# Reading a nanobody interface, swap by swap

An arginine on a loop of our target, a bacterial GIY-YIG domain-containing protein, offers a binder both a positive charge and a long stem to lean on. We approach it with a nanobody. Every structure and binding effect here is a computer prediction, with nothing measured.

Target: MNKGLYILKIRLKEGQEIAVGALGSAYFPSGLYVYVGSAQKGLKARIKRHLARHKRLFWHIDYLLEKAEVIGIESLAGSKEKECVLSQKFCHSGGKVVMKGFGASDCSCPTHLYYLGHPSSE

Starting nanobody: QVKLEESGGGLVQAGGSLRLSCAASGSTISNFIVGWFRQAPGKEREFVADIRWSDGSTYYADSVKGRFTIYRDNYKNTVYLQMNSLKPEDTAVYYCNAGDPLIQREYWGQGTQVTVSS

Predicted complex (target, then binder):
Amino acid sequence: MNKGLYILKIRLKEGQEIAVGALGSAYFPSGLYVYVGSAQKGLKARIKRHLARHKRLFWHIDYLLEKAEVIGIESLAGSKEKECVLSQKFCHSGGKVVMKGFGASDCSCPTHLYYLGHPSSE
Amino acid sequence: QVKLEESGGGLVQAGGSLRLSCAASGSTISNFIVGWFRQAPGKEREFVADIRWSDGSTYYADSVKGRFTIYRDNYKNTVYLQMNSLKPEDTAVYYCNAGDPLIQREYWGQGTQVTVSS
Repeated sequence: MNKGLYILKIRLKEGQEIAVGALGSAYFPSGLYVYVGSAQKGLKARIKRHLARHKRLFWHIDYLLEKAEVIGIESLAGSKEKECVLSQKFCHSGGKVVMKGFGASDCSCPTHLYYLGHPSSE
Repeated sequence: QVKLEESGGGLVQAGGSLRLSCAASGSTISNFIVGWFRQAPGKEREFVADIRWSDGSTYYADSVKGRFTIYRDNYKNTVYLQMNSLKPEDTAVYYCNAGDPLIQREYWGQGTQVTVSS
């Protein structure tokens, strides 16, 4: 099966309150986000699902993507446990936590979604 | 942990019908979304249909609307996929998938082969 890690670059055009399933609601500022995920089976299908506009809301990221758009995708080799390691690198590189537990229910990371602010003209 | 066992696959002529079953065990599934994906040789796994356990609401891929019906049996913790008016392009391995939206965890069955001959 197709297996690995992925990173979604996401743009939210307008800051707004977003309800994220059972995780609750939070204010999401406008700008760029990065989301780290993994798939044990069907990596390409998982990514294709994230890009789809009409789908059943299940993953935390699904709720954000109702309001935001994916502007970049990267896939990487790696196991589920390396998802958390990859996510922590964004925290250490200055990414901000908007919502604890986002995409991270089965690991010790604070979040798998990081806010990066507004794009630089560089 | 949740275990999923599929059954009901087989060989059928175009225009025929099959019913797939997916029995869930190991944990309560009262908040889960349970459904079906399929994968034809050389293609990506694709969504077919699902049902939310808590309220019974259903969702279907466009390619199967009107032909497939998903439903549940709360007593047996089992989800069924009634597949009618089958076409050769429905040929695939069908996988049961169950997701717990509270903990962001999903589970897969081993798959059951459906083959539709012309």

Numbering runs sequentially along each chain, without an antibody scheme. At the start, the binder's CDR2 loop surrounds that arginine, target Arg56, while CDR3 lies along target Phe58, Trp59 and His60. Each variant is built from and compared with the parent, the best design so far.

## 1. CDR2 and CDR3

Q: Is the S57E/P101R/L102F variant predicted to retain less affinity than the parent?

A: Yes, less, and its placement is uncertain. The parent's Ser57 hydrogen-bonds to target Arg56, and its Pro101 rests against target Phe58. Longer, charged replacements may suit neither spot.

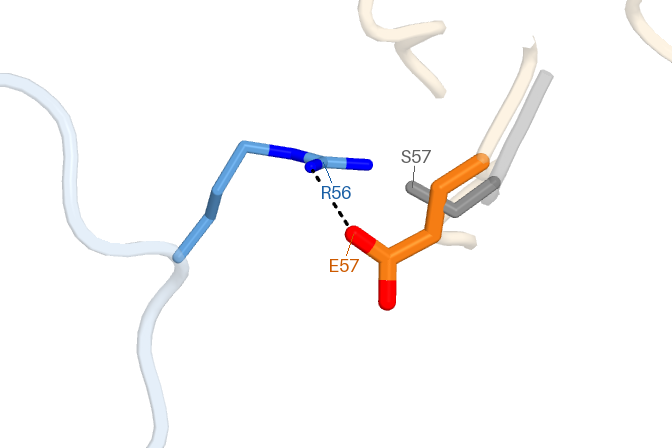
S57E beside target Arg56, with the old side chain gray, the new one orange and target residues blue. The close-ups each come from a single predicted structure, whose polar contacts are dashed; the text follows the consensus of the predictions, so the two can differ.

## 2. CDR2

Q: If we introduce Y59I, should we expect the binder to improve?

A: No, expect no meaningful change. Binder Tyr59 hydrogen-bonds to the target's His54 backbone and touches its Lys55 and Arg56. Isoleucine keeps only the Arg56 packing, suggesting the rest adds little. The parent stays.

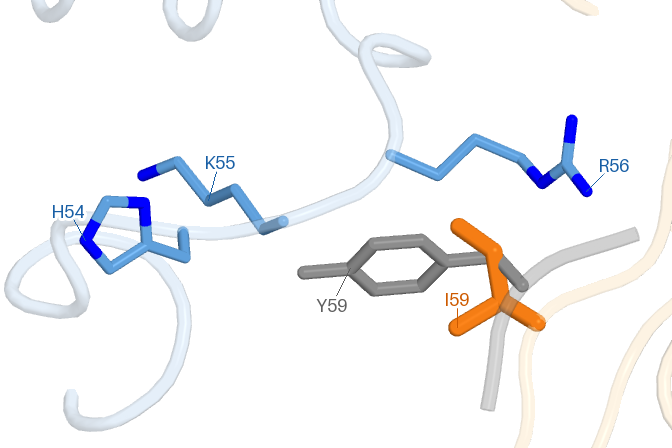
Y59I with target His54, Lys55 and Arg56.

## 3. CDR2

Q: Assume we make D50L/R52Y/Y59K. Is binding predicted to drop?

A: Yes, and no reliable pose emerges. Leucine cannot reproduce binder Asp50's salt bridge to target Arg56, and lysine brings positive charge nearby. These costs may outweigh removing the binder's positive Arg52.

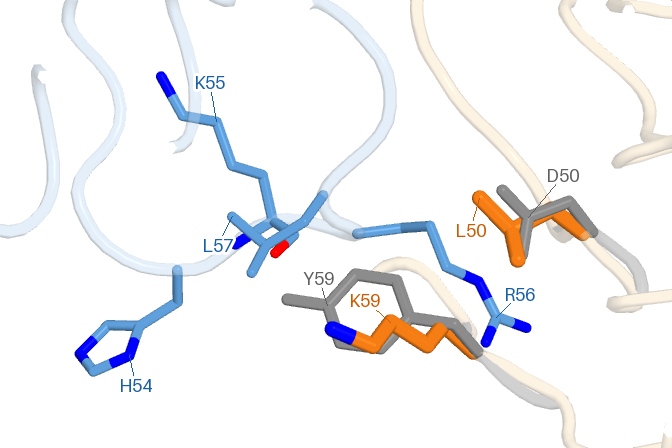
Y59K and D50L, overlaid on the parent's pose, with target His54 through Leu57.

## 4. CDR1 and CDR3

Q: Does I29V/I33M/R105E leave less predicted affinity than the parent has?

A: No, it holds more and becomes the parent. In CDR1, flexible Met33 touches target Phe58 as well as Arg56, while position 29 still makes no lasting contact. In CDR3, reversing the charge trades a salt bridge with target Asp106 for one with Lys80, plus a hydrogen bond to target Ser105. Other contacts shift too, so no single swap earns the credit.

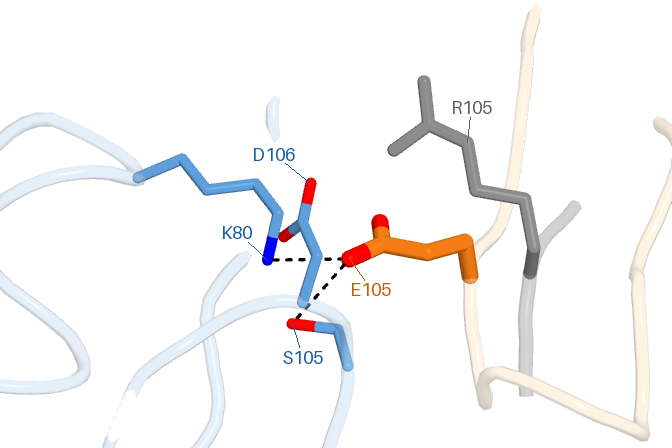
R105E with target Lys80, Ser105 and Asp106.

## 5. CDR2 and CDR3

Q: Should we expect an improvement from I51R/T58I/P101V/I103W?

A: No, expect a steep decline, with no dependable pose. Of these binder residues, only Pro101 makes substantial contact, with target Phe58. Tryptophan may crowd the interface, or arginine may disturb CDR2.

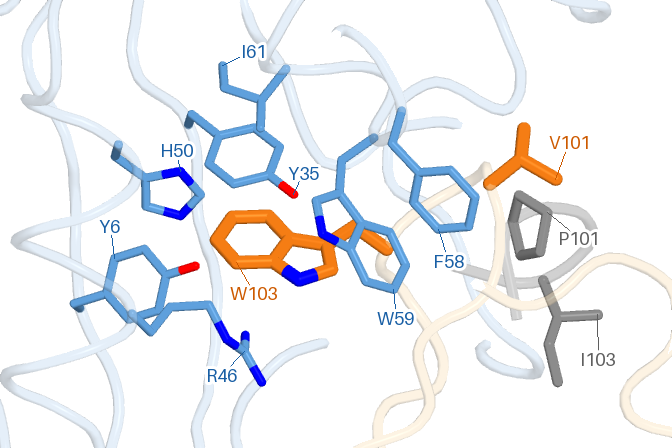
I103W and P101V, overlaid on the parent's pose, near target Arg46, Phe58 and Trp59.

## 6. CDR2 and CDR3

Q: Suppose we introduce D50R/S57A/D100E/I103L. Is binding predicted to fall?

A: Yes, sharply, and the model cannot settle on a placement. The CDR3 swaps are conservative, so suspicion falls on CDR2. Binder Arg50 would face target Arg56 with a like charge, and Ala57 has no hydroxyl to offer it.

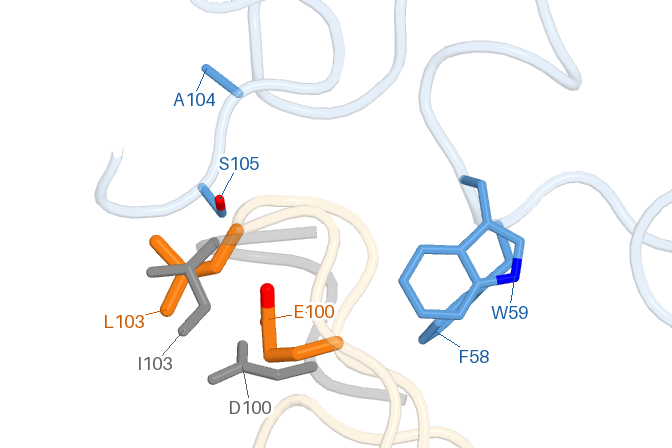
I103L and D100E, overlaid on the parent's pose, with target Phe58, Trp59, Ala104 and Ser105.

## 7. CDR3

Q: Is the P101N variant expected to hold less affinity than the parent?

A: No, it holds more, and we carry it forward. Like proline, binder Asn101 lies against target Phe58, but it also hydrogen-bonds to that residue's backbone. This lone swap may gain by adding a polar contact while keeping the packing.

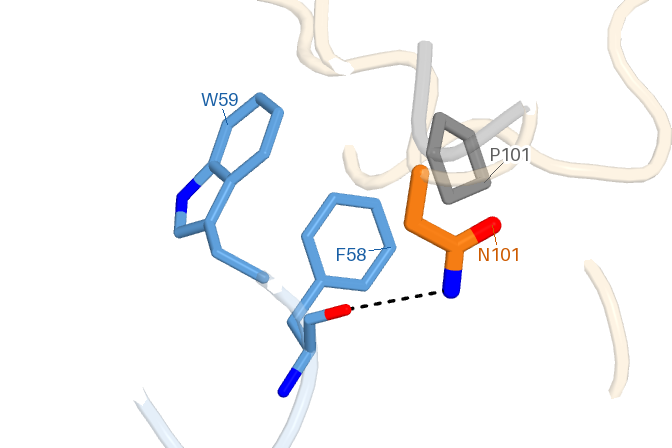
P101N with target Phe58 and Trp59.

## 8. All three CDRs

Q: If we make N31L/S57W/I103Y/E105A, should we expect a better binder?

A: No, expect a much poorer one, without a trustworthy pose. Alanine cannot keep binder Glu105's salt bridge to target Lys80. The other positions only graze the target in this parent, and may lack room for bulkier side chains.

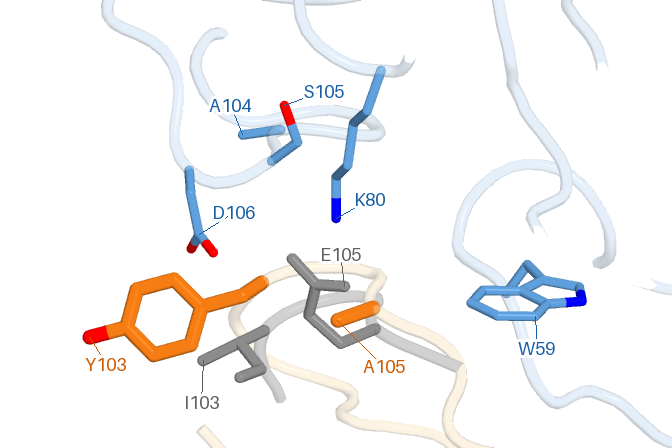
E105A and I103Y with target Trp59, Lys80, Ser105 and Asp106.

## 9. CDR2 and CDR3

Q: Assume R52L/Y59I/L102V/I103M. Is binding predicted to drop?

A: No, it is predicted to rise, giving a new parent. Binder Arg52 bonded to the target's Leu57 backbone but held a like charge near Arg56. Leucine removes that charge and packs against target Arg56 and Phe58, a plausible but unisolated source of the gain.

Binder Ile59 keeps the Arg56 packing, Val102 makes no stable contact, and Met103's backbone hydrogen-bonds to target Ser105. The gain comes even though binder Asn101 loses its hydrogen bond to target Phe58.

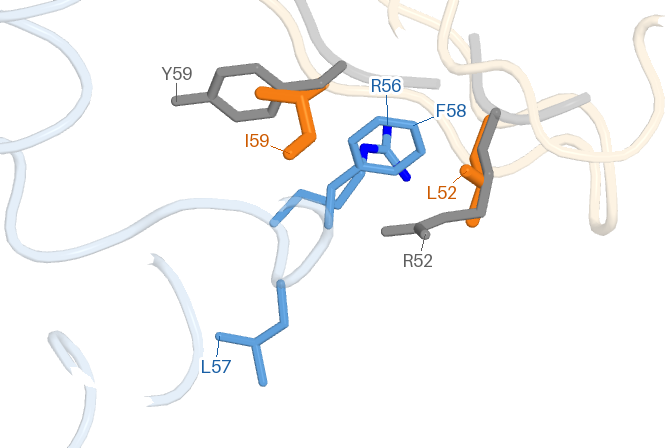
R52L and Y59I with target Arg56, Leu57 and Phe58.

## 10. CDR3

Q: Does G99A/N101S/M103F retain less predicted affinity than the parent?

A: Yes, less. Binder Ala99 gains packing against target Phe58 and Trp59, and Ser101 still touches Phe58. Binder Phe103, however, loses the backbone bond to target Ser105, which may cost more than the new packing returns.

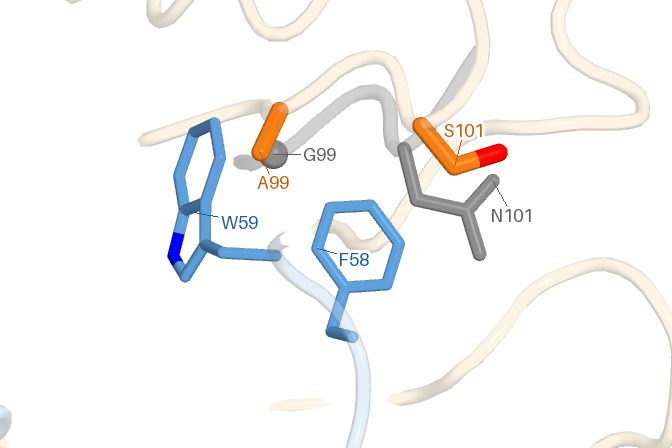
G99A and N101S with target Phe58 and Trp59.

## 11. CDR2

Q: With I51N/S57K/T58R/I59V, should we expect the binder to improve?

A: No, expect a large decline and an unresolved pose. Binder Ser57 hydrogen-bonds to target Arg56, and Ile59 leans on it. Adding lysine and arginine so near that positive residue probably invites repulsion.

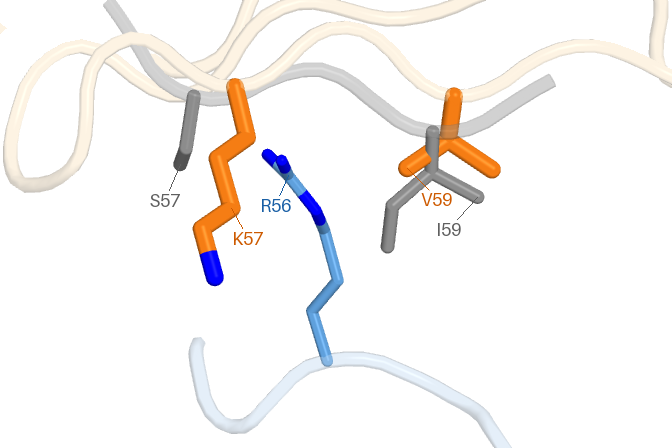
S57K and I59V beside target Arg56.

## 12. CDR3

Q: Suppose we make Q104S. Is binding predicted to weaken?

A: Yes, greatly. Binder Gln104 nestles against target Trp59, His60 and Gly103 and hydrogen-bonds to the His60 backbone. Serine only brushes these residues. Since this swap comes alone, we can infer that polarity without glutamine's reach is not enough.

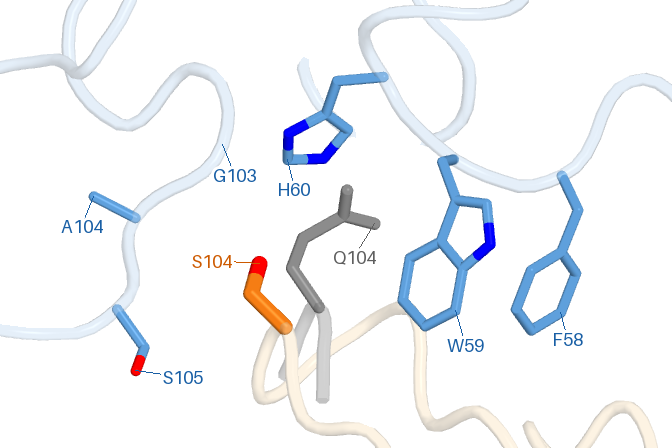
Q104S with target Trp59, His60, Gly103 and their neighbors.

## 13. All three CDRs

Q: Is F32W/L52M/G99Y expected to keep less affinity than the parent?

A: Yes, far less, with no credible placement. The swaps replace binder Leu52, which fits against target Arg56 and Phe58, and enlarge two residues that skim Phe58. Tyrosine may be too large for glycine's space.

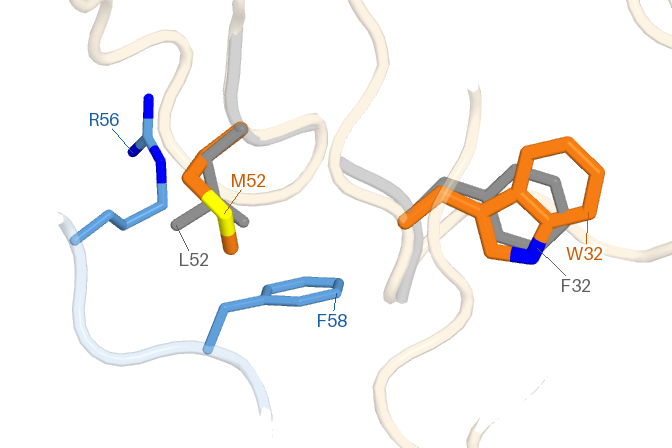
L52M and F32W, overlaid on the parent's pose, with target Arg56 and Phe58.

## 14. All three CDRs

Q: If we introduce N31V/I59F/G99S, should we expect improvement?

A: No, expect a severe decline and a doubtful pose. Binder Asn31 and Gly99 hardly meet the target, and position 59 has already accommodated an aromatic ring beside target Arg56. The contacts do not explain this result.

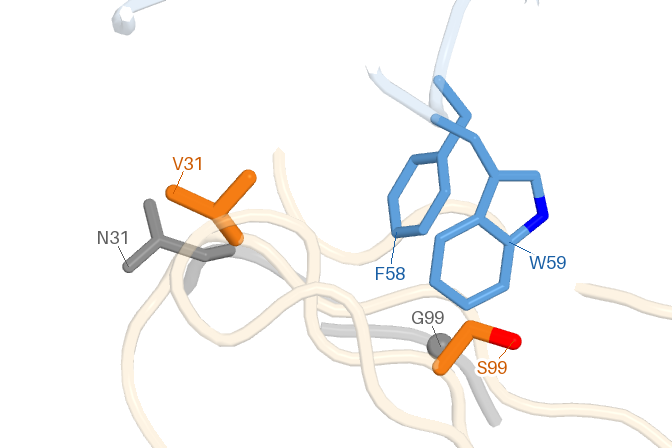
G99S and N31V with target Phe58 and Trp59.

## 15. CDR3

Q: Assume we make D100I/N101M/M103N. Is binding predicted to drop?

A: Yes, steeply, and no clear pose survives. In the parent, Asp100 makes only glancing contact, Asn101 touches target Phe58, and Met103's backbone bonds to target Ser105. Reshuffling polar and oily side chains may reshape the loop.

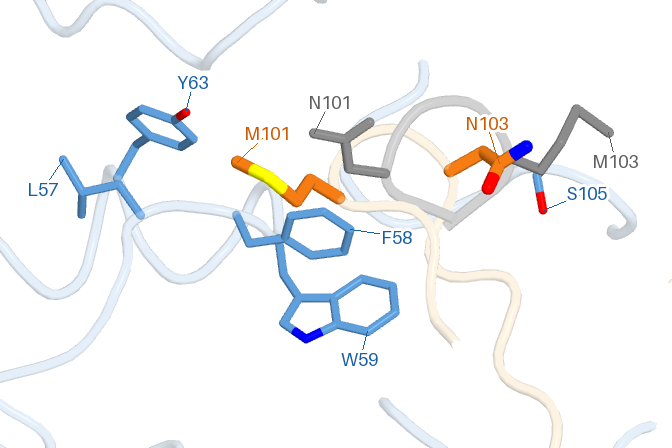
N101M and M103N, overlaid on the parent's pose, with target Phe58, Trp59 and Ser105.

## 16. All three CDRs

Q: Does F32V/L52E/N101M/Q104N have less predicted affinity than the parent?

A: Yes, much less, and its position on the target is unclear. Glutamate might attract target Arg56, but it replaces binder Leu52's oily contact with target Phe58. Asparagine keeps binder Gln104's amide on a shorter stem, perhaps too short to reach target His60.

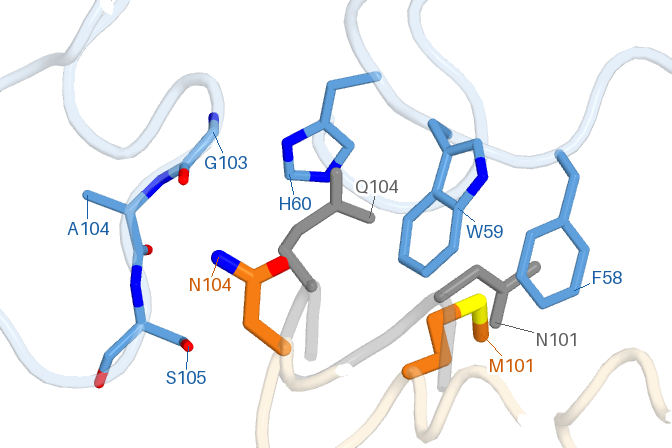
Q104N and N101M, overlaid on the parent's pose, with target Phe58, Trp59 and His60.

## 17. CDR2 and CDR3

Q: Should we expect D50N/I51L/L52W/M103F to improve the binder?

A: No, expect a major decline, with no convincing pose. Asparagine lacks the charge for binder Asp50's salt bridge to target Arg56, and tryptophan may overfill Leu52's place. M103F also appeared in an earlier variant predicted to be weaker.

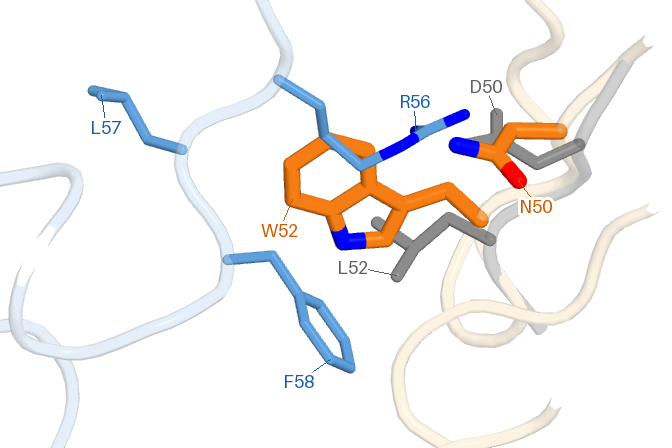
L52W and D50N, overlaid on the parent's pose, with target Arg56, Leu57 and Phe58.

## 18. CDR2 and CDR3

Q: Suppose we introduce D50S/S57P/N101S/Q104F. Is binding predicted to fall?

A: Yes, heavily, and the pose is unreliable. The swaps remove the binder's acid and hydroxyl facing target Arg56, along with its glutamine beside target His60. Both regions probably suffer.

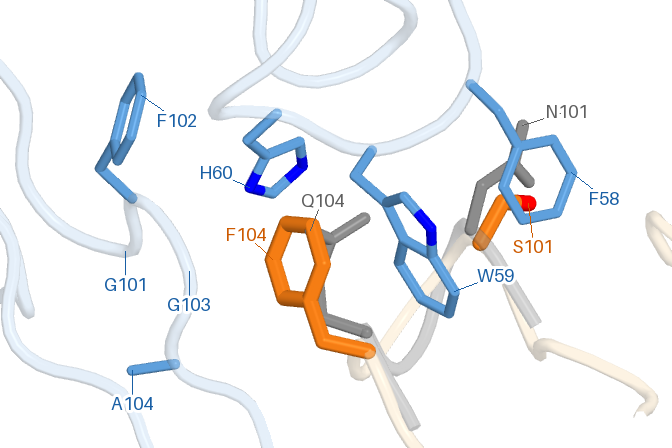
Q104F and N101S, overlaid on the parent's pose, with target Phe58, Trp59, His60 and Gly103.

## What this target wants

The best design is variant 9, carrying I29V/I33M/R52L/Y59I/P101N/L102V/I103M/R105E. It is predicted to bind far better than the start, though its modelled interface is only moderately certain.

Final nanobody: QVKLEESGGGLVQAGGSLRLSCAASGSTVSNFMVGWFRQAPGKEREFVADILWSDGSTIYADSVKGRFTIYRDNYKNTVYLQMNSLKPEDTAVYYCNAGDNVMQEEYWGQGTQVTVSS

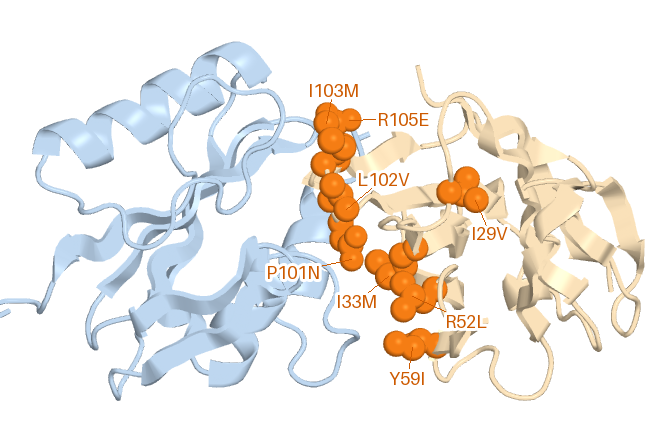
The final complex, target pale blue and binder pale orange, with side chains that differ from the start as orange spheres.

Around target Arg56, the predictions favor an acid at binder position 50, a small hydroxyl at 57, and oily side chains at 33 and 52 that also reach target Phe58. Position 59 accepts tyrosine or isoleucine.

In CDR3, they favor asparagine over proline at 101 and, most clearly, glutamine at 104 against target Trp59 and His60. Binder Met103 adds a backbone bond to target Ser105. The case for binder Glu105 is weaker, since it ends up near target Asp106's like charge without its Lys80 bridge.

The binder's Glu106 and framework Glu44 pair with target Arg46 and Lys44, while its framework Phe37 and Trp108 pack against target Ala45 and Lys41. None of these was varied.

The predictions argue against shortening binder Gln104. More tentatively, because these swaps came in groups, they discourage removing binder Asp50, adding positive charge near target Arg56, and placing aromatic rings at binder position 103.